Engineer: The target is dihydrolipoamide acyltransferase from an unclassified Mycobacterium, possibly just one domain of it.

Target sequence: MPFVYKIKIPKLGMAVEAATLSAWLVEDGQTIAAGEPLYVAATDKVDQEITSPVSGVVKLIGVVEENYPAGTLIAEITAQ

Starting binder: SPRRRLVAALRELFYRLTPGARESGPPQIQFVSPAHRAVFRMAARAGNEARKSGSPEALEEAIRIVERAVREVERAQQ

The two are predicted to dock like this:
Amino acid sequence: MPFVYKIKIPKLGMAVEAATLSAWLVEDGQTIAAGEPLYVAATDKVDQEITSPVSGVVKLIGVVEENYPAGTLIAEITAQ
Amino acid sequence: SPRRRLVAALRELFYRLTPGARESGPPQIQFVSPAHRAVFRMAARAGNEARKSGSPEALEEAIRIVERAVREVERAQQ
């Protein structure tokens, strides 16, 4: 069975409860390698590039310019 | 494909506006300036709208927007 990894918006700082998804650096359905850039998350003060923890096919869920609480599911990566 | 070209262009723009982001240390990213951050955010928003529409014409227009931003950043860095 394929293994689906859940990608969740991270907590970008100790007092930071949410982040804005500012850009996807991959296309929906793209095969991505572990360590490859996946998206940019932003707060008022910090922008952070988030890389994929695994290799697989990406399904994009999160919407650019939406602000999400930390822990919100924004993508899935299906290992093959 | 135009979708893959758009993503590649956005990735290139991002790296040009955040020199040194991948070299070391904590993964916090620093744009060269607030204006550069705004350019990236505008380009990302345009690309997202085009990808949502799925229109080939909209995707090509978004690619032109992003590529123009890359050229302007390149010119300013020379």
């Amino acid at each position: 069975m394929p293994f689906v990894y859940k990608i969740k918006i991270p907590k970008l700082g100790m007092a930071v409860e949410a982040a804005t998804l500012s850009a996807w650096l991959v296309e929906d359905g793209q095969t991505i390698a572990a360590g490859e850039p996946l998206y940019v998350a932003a707060t008022d003060k910090v922008d952070q590039e988030i890389t994929s923890p695994v290799s697989g096919v990406v399904k994009l869920i999160g919407v650019v310019e939406e602000n999400y609480p930390a822990g919100t599911l924004i993508a899935e990566i299906t290992a093959q | 494909s135009p979708r893959r070209r758009l993503v590649a262009a956005l990735r290139e723009l991002f790296y040009r506006l955040t020199p040194g982001a991948r070299e070391s240390g904590p993964p916090q990213i620093q744009f060269v300036s607030p204006a550069h951050r705004a350019v990236f955010r505008m380009a990302a928003r345009a690309g997202n709208e085009a990808r949502k529409s799925g229109s080939p014409e909209a995707l090509e227009e978004a690619i032109r927007i992003v590529e123009r931003a890359v050229r302007e950043v390149e010119r300013a860095q020379q």

Analyst: Every structure and outcome here is computed, by predicting the complex and assessing its interface, and none is measured.

Engineer: What happens when the binder's Arg11 goes to Ser?

Analyst: Predicted affinity is about the same, and the starting design remains the incumbent. Arg11, in the first helix, hydrogen bonds to the backbone of target Leu25, which serine only grazes. Elsewhere, binder Arg51 gains a bond to the backbone of target Trp24, perhaps offsetting some of the losses.

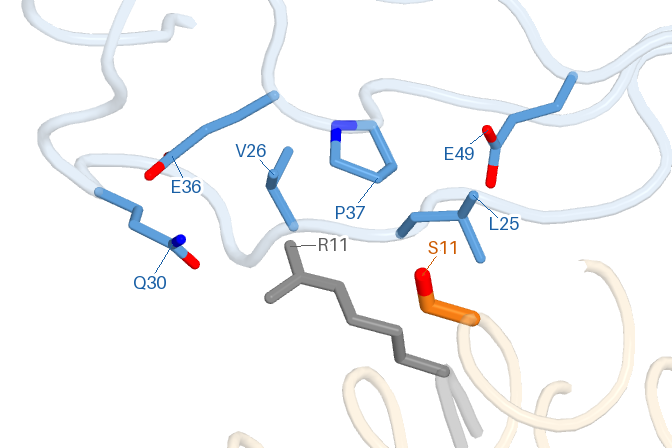
Arg11 to Ser, with the old side chain gray, the new one orange, and target residues including Leu25, Pro37 and Glu49 blue. Each close-up shows one of several predicted models, with close polar atoms joined by dashes; the text follows the consensus of the predictions, so the two can differ.

Engineer: How about Pro27 to Gly, Gln30 to His and Lys52 to Arg together?

Analyst: The modelled interaction gets much stronger, and this mutant becomes the incumbent. The binder shifts, and its strand pairs differently with the target. Where Pro27 hardly made contact, the Gly27 backbone bonds to target Thr51 and Ser52. His30 pairs backbone to backbone with target Glu49, while binder Ile29 gives up its pairing with target Asp47. In the third helix, Arg52 forms a salt bridge to target Glu65 that lysine lacked. Proline has no backbone NH to donate, so removing it plausibly helps the pairing, but no swap can be credited alone.

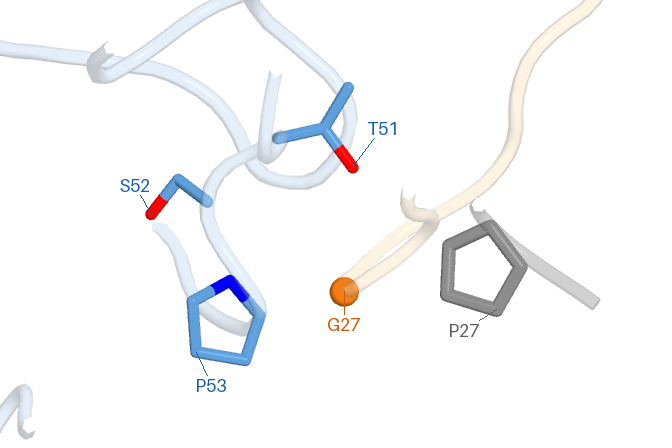
Pro27 to Gly beside target Thr51, Ser52 and Pro53, with the old binder laid onto the new pose.

Engineer: What of Arg4 to Ser, Val32 to Lys and Arg52 to Lys?

Analyst: That set is expected to reduce affinity, so the incumbent stays. Ser4 gains hydrogen bonds to target Glu27, but the pose moves. Lys32, just past the binder's strand, loses valine's backbone pairing with target Asp47, and Lys52 drops the bridge to target Glu65. Those losses may outweigh the gain.

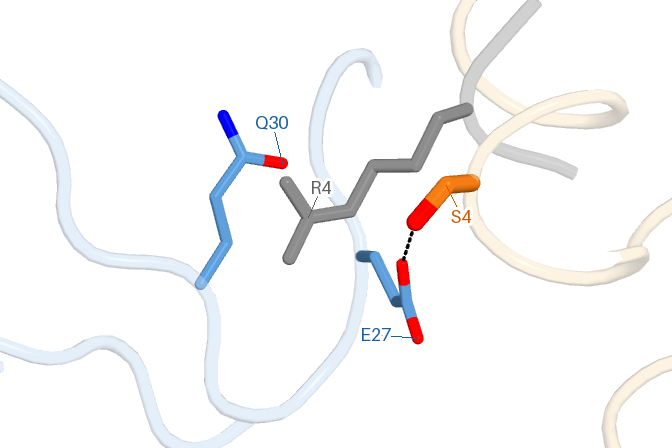
Arg4 to Ser, with target Glu27 and Gln30.

Engineer: And Ala44 to His on its own?

Analyst: The modelled interaction gets far weaker. Ala44, in the third helix, lightly brushes target Ser22 and Ala23, and with histidine there the binder cannot be placed reliably. The likely reason is that this spot has room only for a small side chain.

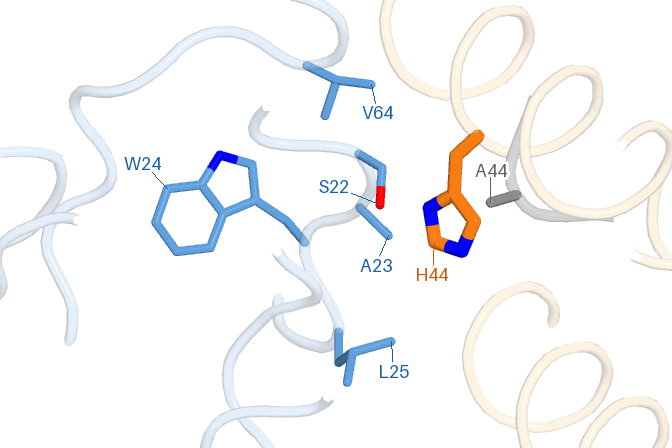
Ala44 to His, with target Ser22, Ala23, Trp24, Leu25 and Val64.

Engineer: What does Tyr15 to Arg do?

Analyst: It is expected to enhance affinity, and it carries forward. Tyr15, in the first helix, rests against target Pro37, whereas arginine finds no lasting partner, so the contacts don't explain the gain. Extra positive charge may suit this acidic target.

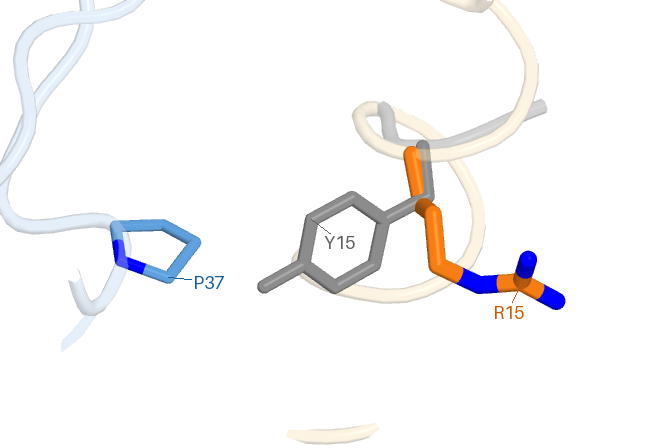
Tyr15 to Arg, with target Pro37.

Engineer: Suppose we combine Ile29 to Tyr, Arg41 to Met and Arg52 to His?

Analyst: A large reduction in affinity is expected. In the incumbent, Ile29 nestles against target Pro10, Gln48 and Ile50, while Arg41 and Arg52 form salt bridges to target Asp47 and Glu65, respectively. The mutant has no trustworthy bound arrangement. Crowding on the strand, lost charge on the helix, or both could be responsible.

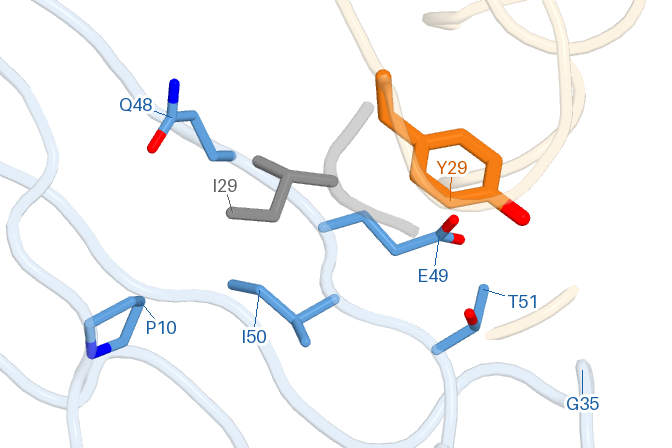
Ile29 to Tyr near target Pro10, Gln48 and Ile50, with the mutant laid onto the earlier design's pose.

Engineer: How does Thr18 to Ile fare?

Analyst: The modelled interaction weakens. Neither residue at this loop position holds a consistent contact with the target. However, binder Gly25 loses its bond to target Thr51, and binder Pro26 leaves target Ala34 and Pro53, which suggests an indirect effect through the loop's shape.

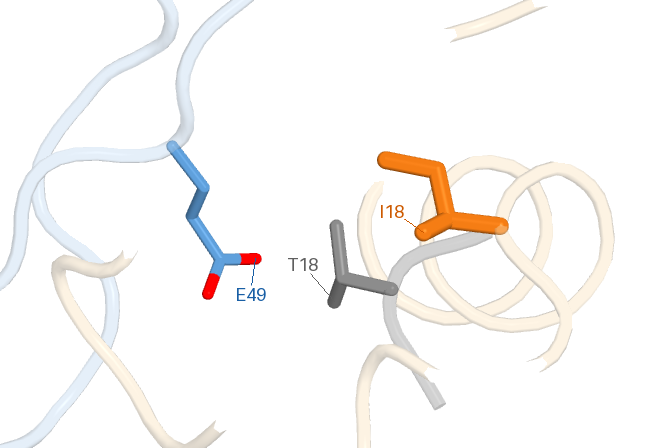
Thr18 to Ile, with target Glu49.

Engineer: And Phe31 to Glu?

Analyst: This swap is expected to enhance affinity greatly, giving a new incumbent. On the binder's strand, Phe31 lies against target Val46 and Gln48, and glutamate keeps only the Val46 contact. Binder Thr18 now meets target Glu49 and binder Val32 meets target Gln48, though binder Arg37 loses its bonds to the backbone of target Thr43 and Asp44. Removing the bulky ring may let the strand settle, but the contacts don't fully account for so large a gain.

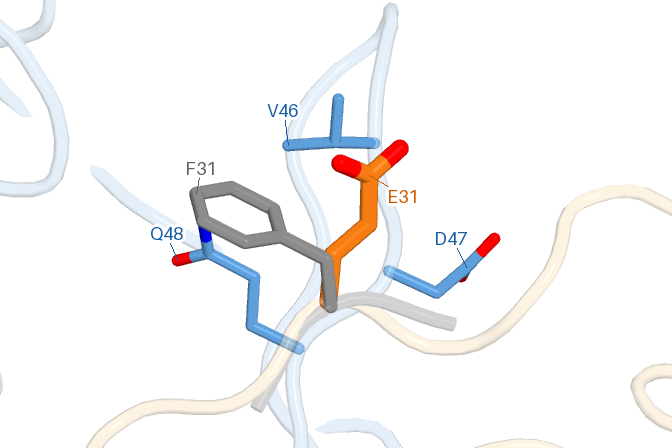
Phe31 to Glu, with target Val46, Asp47 and Gln48.

Engineer: What about Ile29 to Val, His30 to Gln and Arg51 to Val?

Analyst: Together they make the modelled interaction much weaker. The shorter Val29 keeps target Gln48 but loses the hydrophobic patch of Pro10, Leu12 and Ile50. Gln30 preserves the backbone pairing with target Glu49 and adds a side-chain bond. Val51 gives up arginine's salt bridge to target Glu27 and its bond to the Trp24 backbone. The valines look the likelier causes, though neither is isolated.

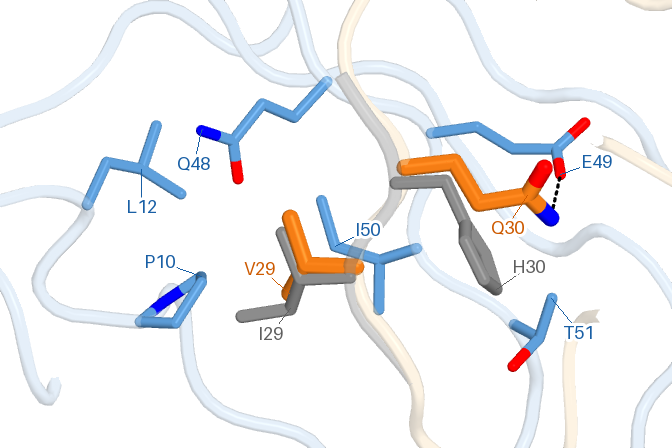
Ile29 to Val and His30 to Gln, with target Pro10, Leu12 and Gln48 through Thr51.

Engineer: Where does Arg52 to Asn leave us?

Analyst: It is expected to reduce affinity sharply. Asparagine is short and neutral, and the salt bridge to target Glu65 disappears. Since lysine also fails to hold that bridge in other mutants, arginine's reach and broad guanidinium group probably matter as well as its charge.

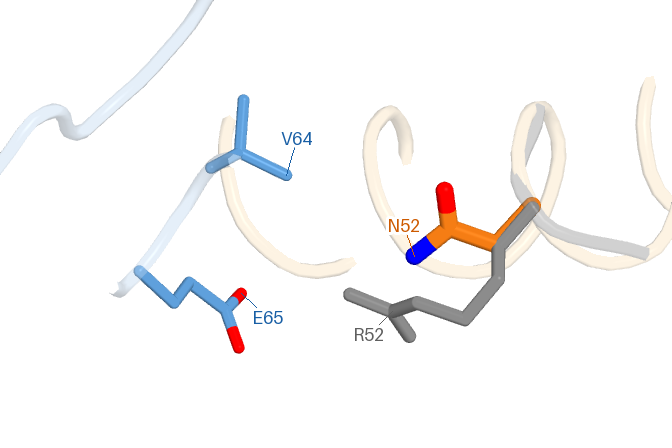
Arg52 to Asn, with target Val64 and Glu65.

Engineer: Take Arg4 to Lys, Val32 to Glu and Arg37 to Ile. What follows?

Analyst: The modelled interaction gets weaker. The binder repositions, and Lys4 lacks arginine's contact with target Gln30. Target Asp47 loses both its backbone pairing with binder Val32 and its salt bridge with binder Arg37. Glu32 may also be repelled by that acidic stretch, but the swaps' effects can't be separated.

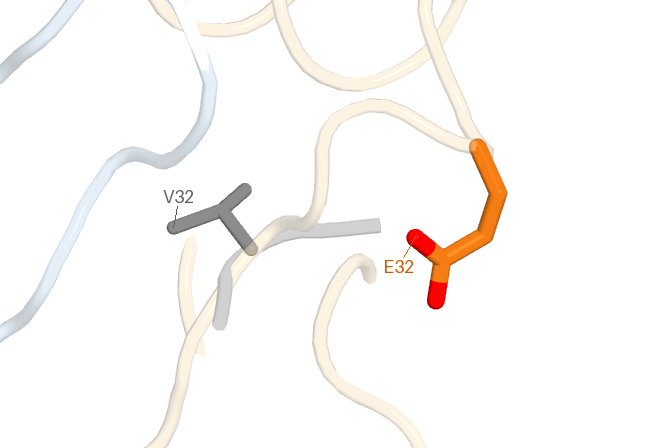
Val32 to Glu, with the old binder laid onto the new pose and no target residue close enough to draw.

Engineer: What is the prediction for His30 to Val?

Analyst: Much lower affinity is expected. The backbone pairing with target Glu49 goes, as does that between binder Gln28 and target Thr51. Valine usually suits strands, so the cause is unclear, but a side chain can evidently influence whether the backbone around it pairs.

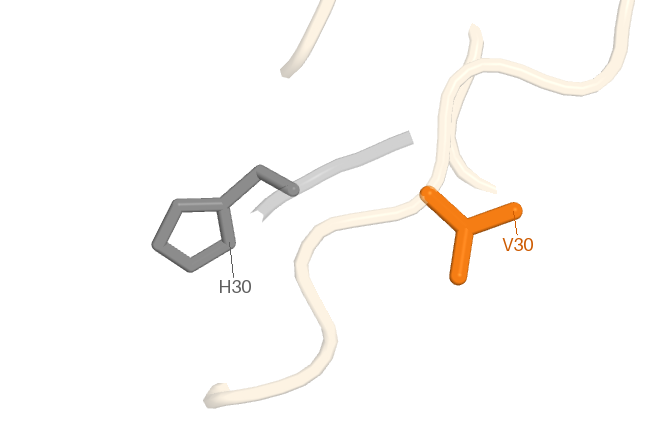
His30 to Val, with the old binder overlaid on the new pose and no target residue within drawing range.

Engineer: And Thr18 to Pro?

Analyst: The modelled interaction weakens greatly. Proline loses threonine's contact with target Glu49, and further along, binder Pro26 and Gln28 release target Pro53 and Thr51. Its constrained backbone may redirect the loop that leads into the strand.

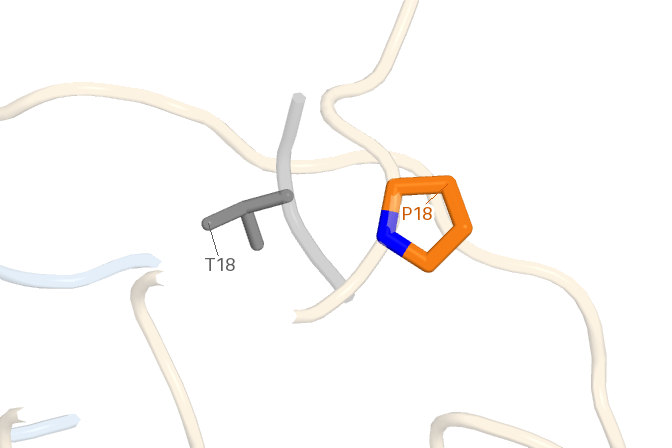
Thr18 to Pro, with the old binder laid onto the new pose and no target residue near enough to show.

Engineer: How does the binder take Gln28 to Tyr?

Analyst: That swap is expected to reduce affinity. Gln28 bonds through its backbone to target Thr51, whereas tyrosine merely skims target Glu49. The neighbouring binder Ile29 also loses target Pro10. The ring may be hard to accommodate with the strand fully paired.

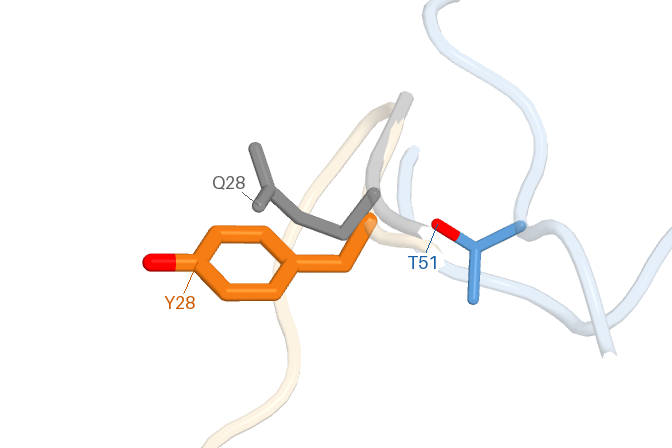
Gln28 to Tyr, with target Thr51.

Engineer: What comes of Asn48 to Tyr?

Analyst: The modelled interaction becomes far weaker. Asn48, in the third helix, hydrogen bonds to target Glu65 and the Ser22 backbone while touching Val64. Tyrosine lies against target Trp24, Val63 and Val64, but the hydrogen bonds vanish and the binder shifts. Added packing apparently cannot replace a compact polar fit.

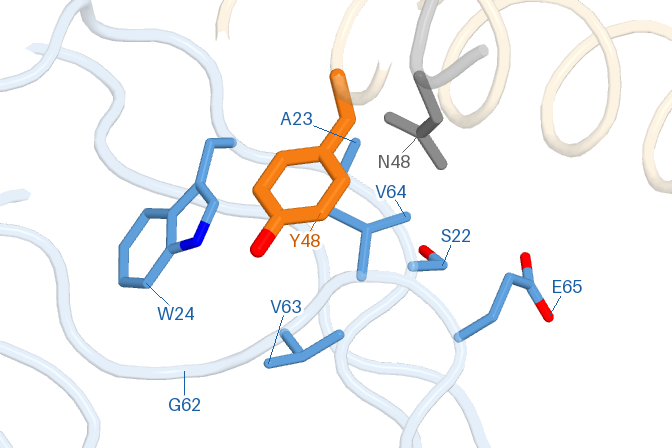
Asn48 to Tyr, with target Ser22 through Trp24 and Gly62 through Glu65.

Engineer: What about Thr18 to His?

Analyst: Affinity is expected to fall steeply. Histidine trades the contact with target Glu49 for a glancing one with Asp47. The pose changes, and binder Val7 comes away from target Val26 and Glu27. Taken with isoleucine and proline, this suggests the loop prefers threonine's small, polar side chain.

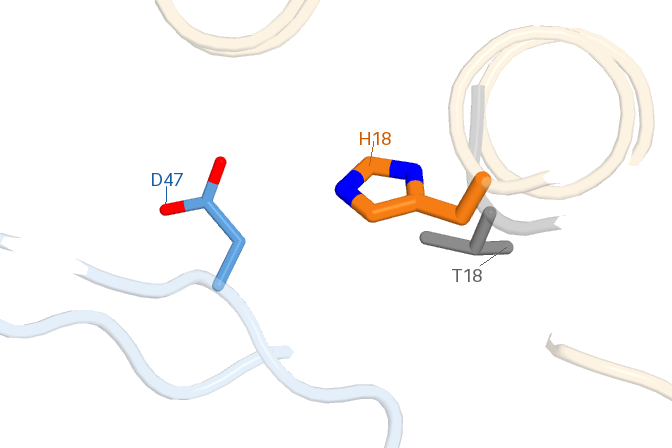
Thr18 to His near target Asp47, with the old binder laid onto the new pose.

Engineer: And Thr18 to Arg with Gln28 to Ser and Arg51 to Tyr?

Analyst: This mutant's modelled interaction is much weaker. Arg18 gains a salt bridge to target Glu49, and Ser28 keeps the pairing with target Thr51 while adding a side-chain bond. Tyr51, however, loses the bond to target Trp24, and target Glu27 loses its bridges to binder Arg51 and Arg3. That may outweigh the new bonds, though no single swap can be blamed.

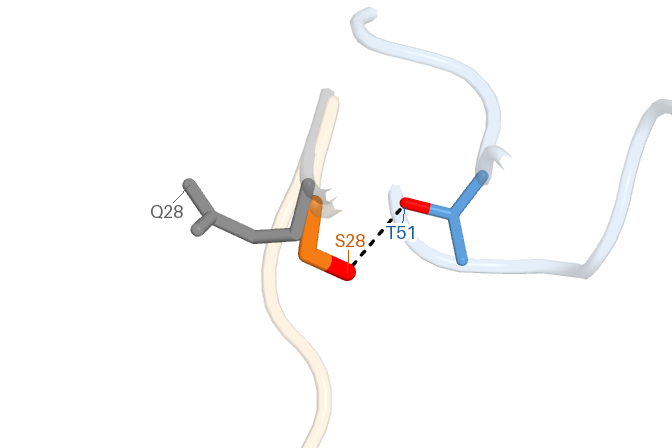
Gln28 to Ser, with target Thr51.

Engineer: Does Arg3 to His make a difference?

Analyst: It is expected to reduce affinity substantially. Near the start of the first helix, histidine still touches target Glu27, but arginine's salt bridge is gone. Histidine is mostly uncharged at neutral pH, so the charge pairing seems to be what counts.

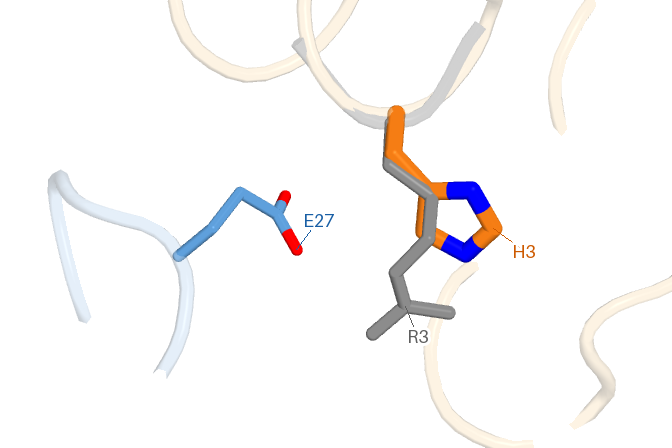
Arg3 to His, with target Glu27.

Engineer: How about His30 to Trp?

Analyst: The modelled interaction gets a great deal weaker. Tryptophan loses the backbone pairing with target Glu49 and only brushes Val46 and Asp47, while binder Gln28 detaches from target Thr51. Histidine and glutamine can both support the pairing, unlike valine and tryptophan, so a medium-sized polar residue may fit best.

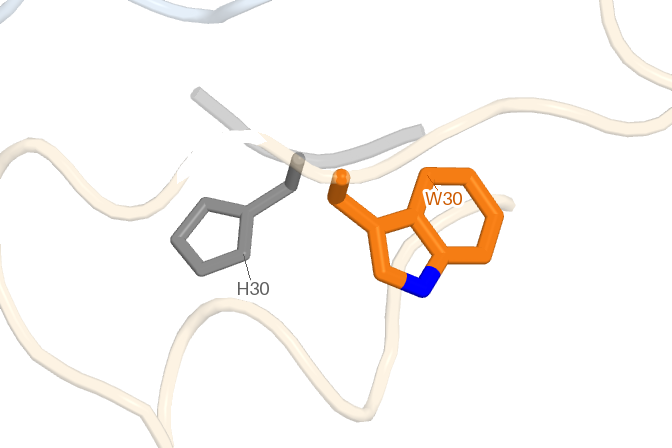
His30 to Trp, with the old binder overlaid on the new pose and no target residue close enough to draw.

Engineer: Which design comes out best overall?

Analyst: The incumbent carrying Tyr15 to Arg, Pro27 to Gly, Gln30 to His, Phe31 to Glu and Lys52 to Arg. Its interface is confidently predicted, and its modelled interaction is far stronger than the starting design's.

Final binder: SPRRRLVAALRELFRRLTPGARESGPGQIHEVSPAHRAVFRMAARAGNEARRSGSPEALEEAIRIVERAVREVERAQQ

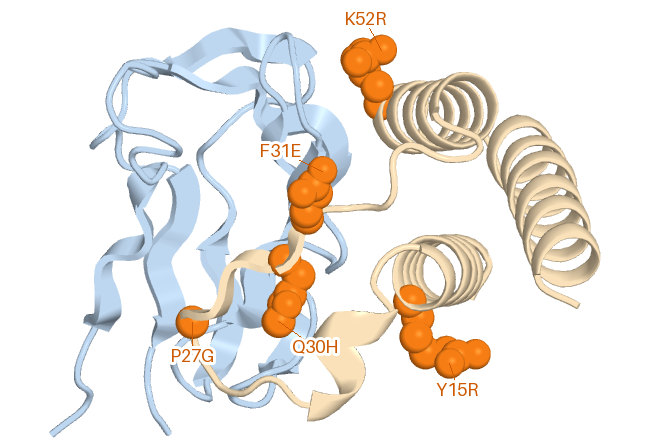
The whole final complex, with the target pale blue, the binder pale orange, and side chains that differ from the start as orange spheres.

Engineer: So what does this target want from a binder?

Analyst: The predictions favor a strand paired along the target's Asp47 to Ser52 stretch, through the backbones of binder Gly27, Gln28, His30 and Val32. That goes with glycine at binder position 27, a medium polar side chain at 30, and glutamate over phenylalanine at 31. Position 29 appears to need a hydrophobic residue long enough to reach target Pro10, Leu12 and Ile50.

They also favor arginines facing the target's acids: binder Arg3 and Arg51 at target Glu27, binder Arg37 and Arg41 at target Asp47, and binder Arg45 and Arg52 at target Glu65. Single swaps support Arg3 and Arg52 most directly, and Arg15 is preferred to tyrosine even without a fixed partner. The binder's Thr18, Ala44 and Asn48 seem best left compact.

What the predictions disfavor is a large ring at binder position 28, 44 or 48, valine or tryptophan at 30, and replacing Thr18 in the loop. Charged residues at 32 look unfavorable too, though they appear only alongside other swaps. New contacts seldom seem to make up for lost strand pairing or salt bridges.